Client: What is the starting design, and how does it sit on the DUF1569 domain-containing protein from Flavobacterium?

Target: MKNIFIPSDNEELINRIAKLTPETQPLWGKMTVDQMMKHCIAPIDVATGDLVLKIPFLMSLLGKLMKNKVLNNKFKHNSPTAPQFIFKEKYDFEKVKSELIEKTRNFQNGTEVIKLAFHPFWGKLTSEDWNKLQWNHLDHHLRQFGV

Starting binder: GREEHLRRLREIADRLYDIGLILRENPDDTEAIAVHADIVASFKILVEMLPEADYVYGKGGPGWSDEDVDFALTVFEAAIEALLRLIERHRRRQ

Backbone model:
């Protein structure tokens, strides 16, 4: 398993992000490349406390119940996506790419960058769980865009 | 499938509406009012999330399986049943 907190593994993600251009097209799905990068930044910001996600109790309970199914299936499913993580406008490509690179690289500073005691959907997460969540999410969308 | 899921979604919405009318007549049942509001807010999020998964993930990526939708709907149906029991418990205290 690759580890987003390990510098050499993390730099693999950075190198893939660096290959993106304003003209990069998705292999599937409807997001543009700038929207995809915004979508990837949002869960990182939740983990670091830069974005506070408020979820009604029943939705958080549903997420917790689904976490056990998802984790037992080795993150086979990346559902659900919070409405706050859906970006449909135009965004400044260079600004968003620089931000995604910076925030991805920040994981190299260690697990202490995770400021959240409980994930709003998944509940309490170990360092291994945080790695699976963040790595698989970035890897999925980079593959979606051919990198 | 999708027809059954849409039927369950509509039924959940109708039940939440009817419960809302009951609670308007019982403003002292503050616990049930709060629980009902949370279920309604959660249901609105669920309804928004279902069509948006294709936008983000596409058909080639992970998405909501029929089983995932069935499970989510079952959780909401159970939450409504629990809310009805809460309302009945308050009524018995009167």
């Amino acid at each position: 398993m690759k580890n987003i907190f390990i510098p050499s593994d993390n730099e693999e993600l950075i190198n893939r992000i660096a290959k993106l251009t304003p003209e990069t097209q998705p292999l599937w799905g409807k997001m543009t490349v700038d929207q995809m990068m915004k979508h990837c930044i949002a869960p990182i910001d939740v983990a670091t406390g830069d974005l506070v996600l408020k979820i009604p109790f029943l939705m958080s309970l549903l997420g917790k119940l689904m976490k056990n199914k998802v984790l037992n299936n080795k993150f086979k499913h990346n559902s659900p996506t919070a409405p706050q993580f859906i970006f449909k406008e135009k965004y400044d490509f260079e600004k968003v790419k620089s931000e995604l690179i910076e925030k991805t690289r920040n994981f190299q500073n260690g697990t202490e960058v995770i400021k959240l005691a409980f994930h709003p959907f998944w509940g309490k997460l170990t360092s291994e769980d945080w790695n699976k969540l963040q790595w698989n999410h970035l890897d999925h969308h980079l593959r979606q865009f051919g990198v | 499938g999708r027809e059954e899921h849409l039927r369950r979604l509509r039924e959940i919405a109708d039940r939440l509406y009817d419960i809302g009318l009951i609670l308007r007549e019982n403003p002292d049942d503050t616990e049930a009012i709060a629980v009902h509001a949370d279920i309604v807010a959660s249901f609105k999020i669920l309804v928004e999330m279902l069509p948006e998964a294709d936008y983000v993930y596409g058909k080639g990526g992970p998405g909501w399986s029929d089983e995932d939708v069935d499970f989510a709907l079952t959780v909401f149906e159970a939450a409504i049943e629990a809310l009805l029991r809460l309302i009945e418990r308050h009524r018995r205290r009167q």

Consultant: This 94-residue minibinder lays its second and third helices against a hydrophobic patch formed by the target's Leu58, Met59, Leu62 and Met66. The end of its second helix reaches the target's Lys30, Met31 and His140. Every structure and outcome here comes from comparing computed models, not from measurement.

Client: With glycine 60 to alanine and alanine 79 to threonine, is the binder predicted to hold on as well?

Consultant: No, less well. Ala79 touches the target's Leu58, while Gly60 has no steady contact. The variant has no reliable placement, so the cause is unclear.

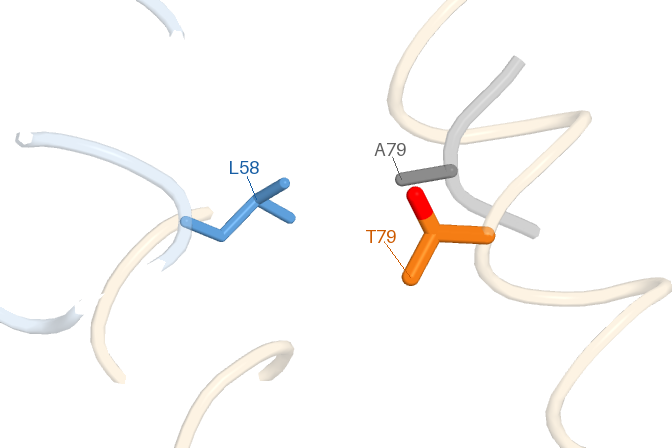
Alanine 79 to threonine beside target Leu58, with old side chains gray, new ones orange and target residues blue. Dashes in these pictures mark polar contacts in a single prediction; the text goes by what most predictions agree on, which may be fewer bonds.

Client: Do methionine 49 to arginine, alanine 72 to leucine and alanine 79 to glutamine weaken predicted binding?

Consultant: Yes, greatly, leaving no dependable pose. The original residues meet the target's Met59, Pro80, Leu62 and Leu58, a nonpolar surface that may resist added charge or bulk.

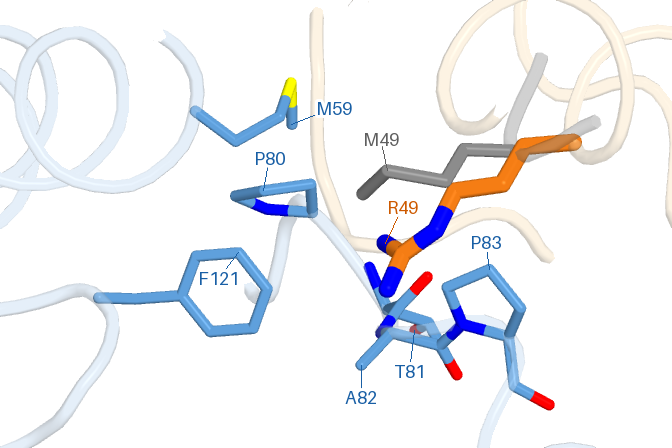
Methionine 49 to arginine, overlaid on the parent's pose near target Met59 and Pro80.

Client: If I introduce isoleucine 45 to leucine and glutamate 48 to arginine, does modelled binding go down?

Consultant: No, it goes up, making this the parent, the best design so far. Leu45 keeps the target's Met59 and trades Pro56 for Ile55 and Pro83. Arg48 rests against Pro83, which glutamate only grazes. Either mutation could supply useful packing.

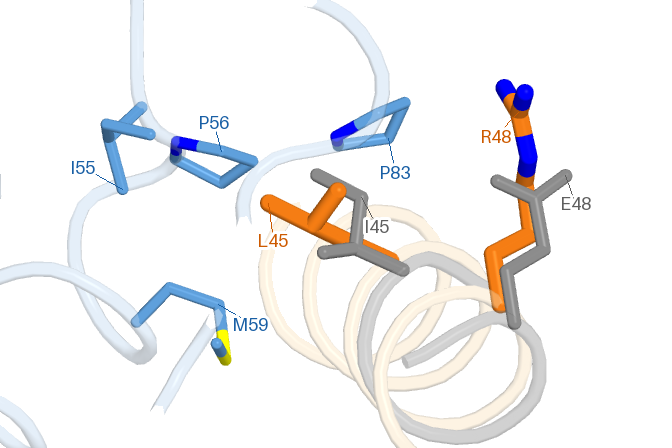
Isoleucine 45 to leucine and glutamate 48 to arginine, with target Ile55, Pro56, Met59 and Pro83.

Client: Would tyrosine 55 to phenylalanine, glutamate 67 to tryptophan and aspartate 68 to leucine strengthen predicted binding?

Consultant: No, it would weaken sharply. Phenylalanine cannot make Tyr55's hydrogen bond to the target's Gln35, but without a credible pose, no mutation can be singled out.

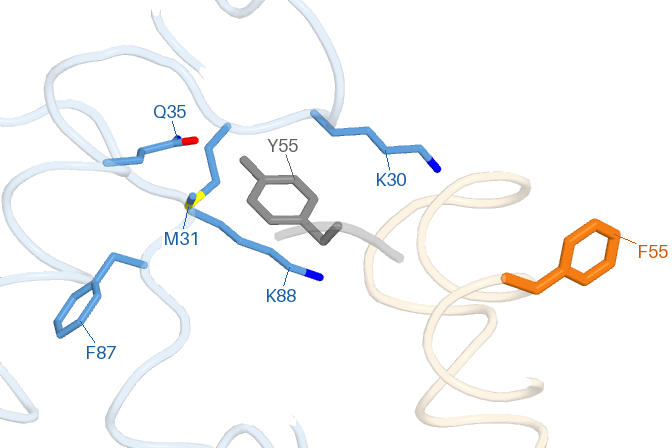
Tyrosine 55 to phenylalanine, overlaid on the parent's pose near target Lys30, Met31 and Gln35.

Client: How would arginine 48 to glutamate, glutamate 52 to isoleucine and glutamate 67 to aspartate fare?

Consultant: Likely far worse than the parent. Arg48 and Glu52 lie against the target's Pro83 and Ile86. Disturbing them may matter, though the variant's placement is too uncertain to tell.

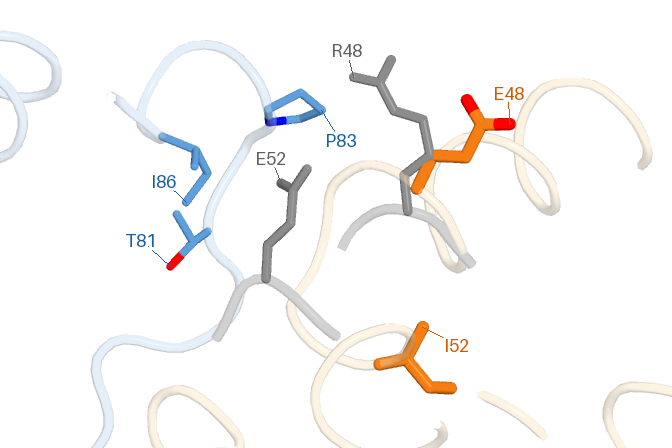
Glutamate 52 to isoleucine and arginine 48 to glutamate, overlaid on the parent's pose near target Pro83 and Ile86.

Client: With tyrosine 55 to arginine, tyrosine 57 to phenylalanine and glutamate 67 to lysine, does the modelled grip hold?

Consultant: No, it loosens. Arg55 merely brushes the target's Lys30, giving up the tyrosine's packing and hydrogen bonds. Phe57 leaves the target's Asn78, His140 and His141 for Lys76 and His77, and Lys67 finds no steady partner. The helix end appears to lose its anchor.

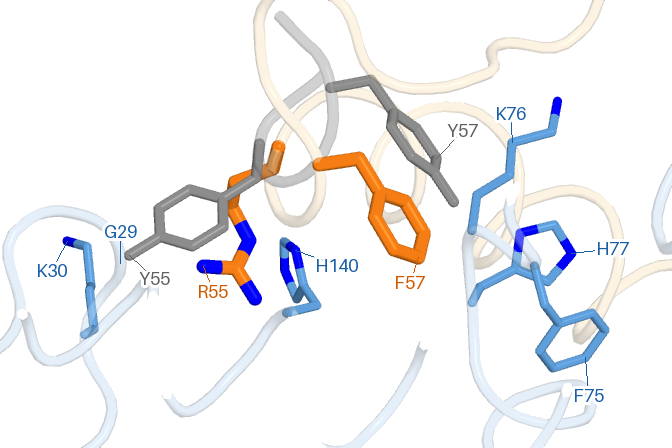
Tyrosine 57 to phenylalanine and tyrosine 55 to arginine near target Lys30, Lys76 and His77, with the parent overlaid on the new pose.

Client: Do isoleucine 39 to asparagine, glutamate 67 to leucine and alanine 79 to leucine make a weaker predicted binder?

Consultant: Yes, much weaker, with no trustworthy pose. Ile39 and Ala79 both contact the target's Leu58, so polarity at one or crowding at the other could be responsible.

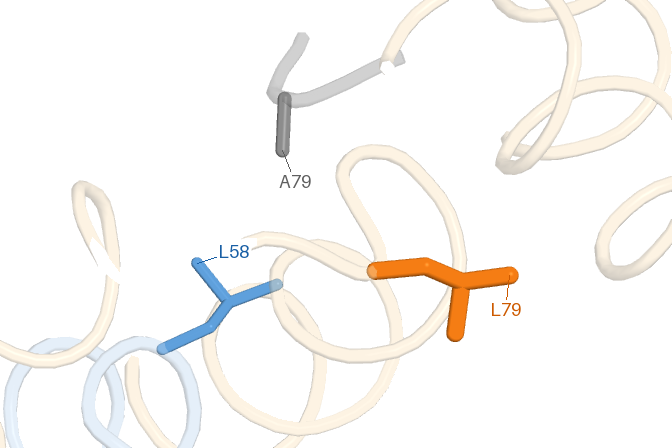
Alanine 79 to leucine, overlaid on the parent's pose beside target Leu58.

Client: If I introduce proline 51 to arginine, tyrosine 55 to phenylalanine and aspartate 68 to leucine, does computed binding drop?

Consultant: No, it rises, and this becomes the parent. Phe55 loses the target's Gln35 but keeps Lys30, Met31 and Lys88 and adds Ile86. Leu68 reaches the target's Val70 as well as Met66, plausibly suiting them better than a charge. Arg51 has no steady contact. Evidently the earlier design containing Phe55 and Leu68 does not rule them out.

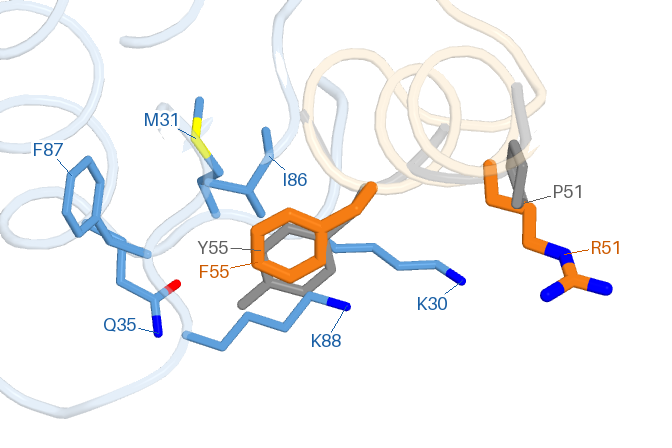
Tyrosine 55 to phenylalanine and proline 51 to arginine, with target Lys30, Met31, Ile86 and Lys88.

Client: Would glutamate 67 to tryptophan, alanine 79 to glycine and glutamine 94 to asparagine improve predicted binding?

Consultant: No, it would stay about the same, so the parent stands. Trp67 gains the target's Lys69. Gly79 loses the target's Leu58, which the binder's Val75 picks up, and position 94 remains uninvolved. Gains and losses may cancel.

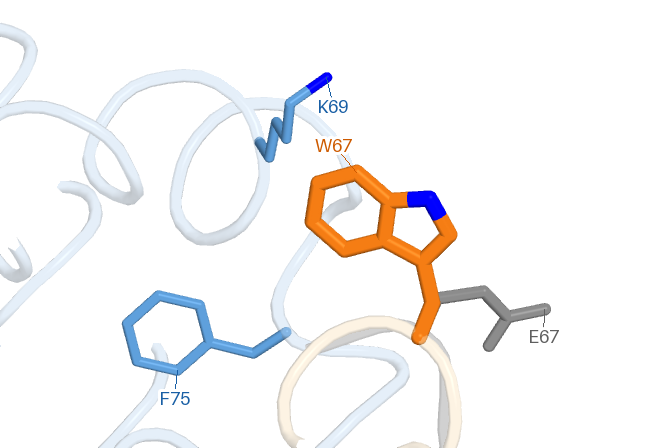
Glutamate 67 to tryptophan, with target Lys69 and Phe75.

Client: How would phenylalanine 43 to leucine, glutamate 67 to tryptophan and valine 69 to threonine compare?

Consultant: Likely better, and all three carry forward. Trp67 again meets the target's Lys69, whose long carbon chain can suit an aromatic ring. Positions 43 and 69 make no steady contact before or after, but could help indirectly, so tryptophan cannot take sole credit.

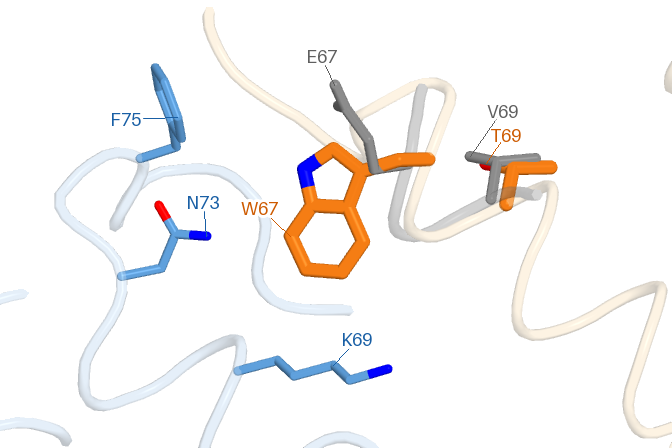
Glutamate 67 to tryptophan and valine 69 to threonine, with target Lys69, Asn73 and Phe75.

Client: With phenylalanine 55 to tyrosine, glycine 58 to methionine and phenylalanine 76 to tryptophan, is the predicted hold as good?

Consultant: No, it is poorer. Tyr55 regains the target's Gln35 but loses Ile86, and the binder's Asp54 loses its salt bridge to the target's Lys30. Met58 only skims the surface, and Trp76 adds the target's Leu62 without rescuing the design.

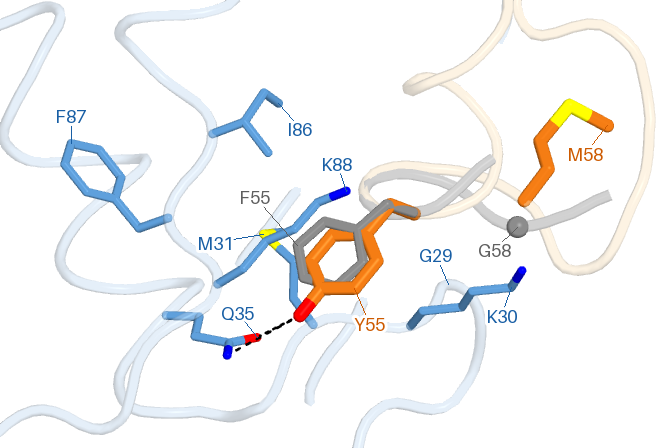
Phenylalanine 55 to tyrosine and glycine 58 to methionine, with target Gly29, Lys30, Gln35 and Ile86.

Client: Do aspartate 38 to asparagine, proline 62 to lysine and phenylalanine 71 to tyrosine weaken modelled binding?

Consultant: Yes, they do. Asp38 accepts hydrogen bonds from the target's backbone at Phe57 and Leu58. Neutral Asn38 loses both, a plausible cause. Lys62 trades packing against the target's His77 and His140 for a backbone bond to Asn78, while Tyr71 keeps phenylalanine's contacts.

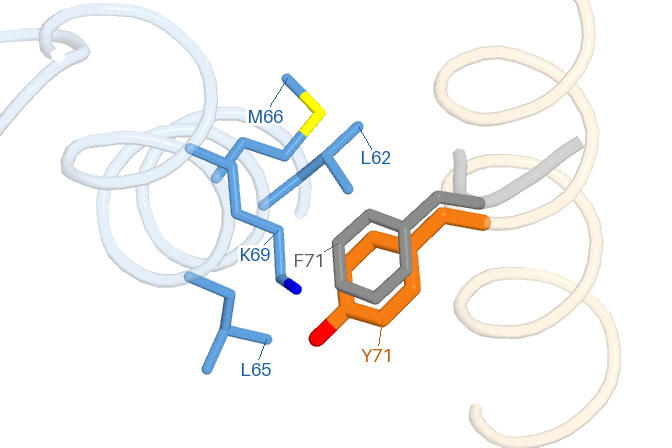
Phenylalanine 71 to tyrosine, with target Leu62, Leu65, Met66 and Lys69.

Client: If I introduce leucine 46 to tryptophan, tyrosine 57 to glutamate and tryptophan 67 to serine, does predicted binding fall?

Consultant: No, it holds steady, and the parent stays. Trp46 engages the target's Met59 more fully, and Glu57 swaps a hydrogen bond to the target's Thr81 for bonds to Trp28 and His140. These may offset Ser67 losing the target's Lys69.

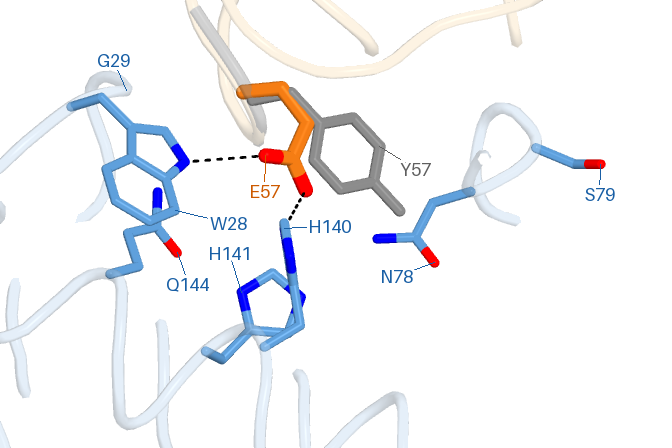
Tyrosine 57 to glutamate, with target Trp28, His140 and His141.

Client: Would glutamate 52 to aspartate, proline 62 to leucine and phenylalanine 71 to tyrosine strengthen computed binding?

Consultant: Yes, giving a new parent, though the contacts hardly explain it. Asp52 keeps the target's Ile86 but loses the salt bridge to Lys88, position 62 loses its contacts, and Tyr71 keeps the same partners. The binder's Met49 does gain the target's Phe121.

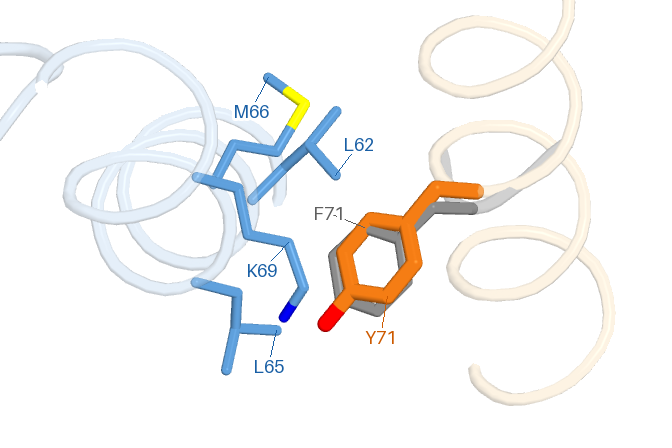
Phenylalanine 71 to tyrosine beside target Leu62, Leu65 and Met66.

Client: How would leucine 45 to valine, methionine 49 to tyrosine and phenylalanine 55 to aspartate fare?

Consultant: Likely far worse. Val45 loses the target's Ile55 and Pro83, and Tyr49 shifts off Pro80, Thr81 and Phe121. Asp55 forms a salt bridge with the target's Lys88 but surrenders the ring's packing and the backbone bond to Lys30, apparently a poor exchange.

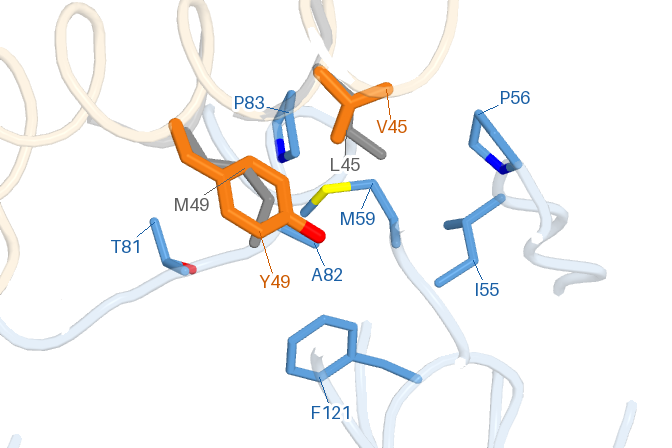
Methionine 49 to tyrosine and leucine 45 to valine, with target Ile55, Met59, Pro83 and Phe121.

Client: With aspartate 52 to glutamine, phenylalanine 55 to tyrosine and tyrosine 71 to alanine, is it expected to hold on as well?

Consultant: No, less well. Gln52 adds the target's Pro83, and Tyr55 again trades Ile86 for Gln35. Ala71 is too short to cover the target's Leu62, Leu65 and Met66, which may be the main cost.

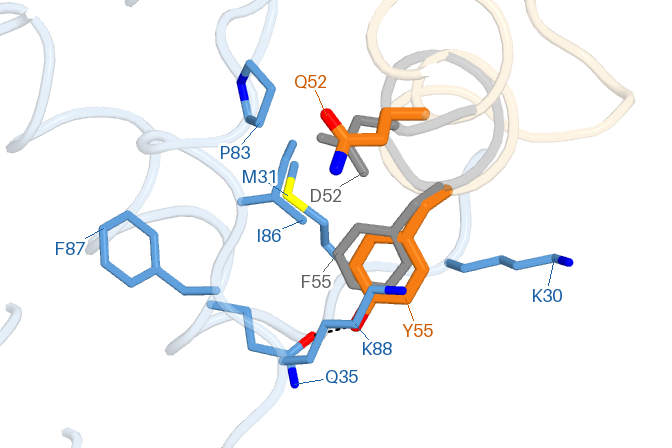
Phenylalanine 55 to tyrosine and aspartate 52 to glutamine, with target Gln35, Pro83 and Ile86.

Client: Which design is best overall?

Consultant: The parent that introduces Asp52, Leu62 and Tyr71 into the binder. Its modelled interface is confident, and its predicted binding is far better than at the start.

Final binder: GREEHLRRLREIADRLYDIGLILRENPDDTEAIAVHADIVASLKLLVRMLRDADFVYGKGGLGWSDWLTDYALTVFEAAIEALLRLIERHRRRQ

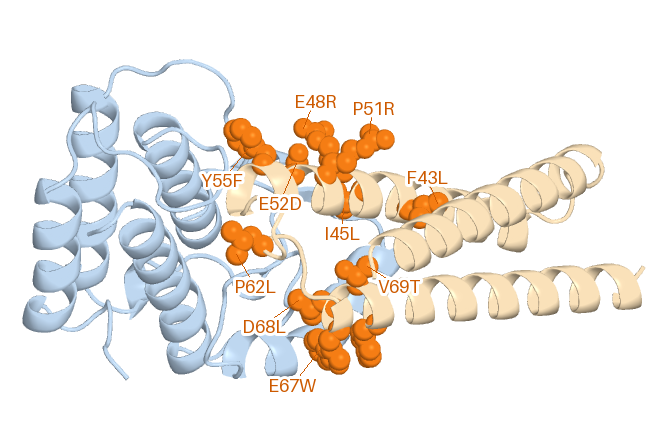
The final complex, with the target pale blue, the binder pale orange and side chains differing from the start as orange spheres.

Client: What does this target want from a binder?

Consultant: The predictions favor broad hydrophobic coverage, although grouped mutations make each preference an inference. The binder's Ile39, Leu45 and Phe76 cover the target's Ile55, Leu58 and Met59, while flexible Met49 and the long Arg48 reach its stretch from Pro80 to Pro83. An aromatic ring at binder position 71, with Leu68 and Trp67, covers the target's Leu62 to Val70 region.

At the second helix's end, they favor a ring at 55, preferably phenylalanine, against the target's Lys30 and Met31. Binder position 57 accepts tyrosine or glutamate, both able to hydrogen bond. Asp38 and Ser42 secure the binder to the target's backbone.

The mutations to avoid, on these predictions, are those that put charge at 55, remove Asp38's carboxylate, replace Met49, strip the ring from 71 or enlarge Ala79.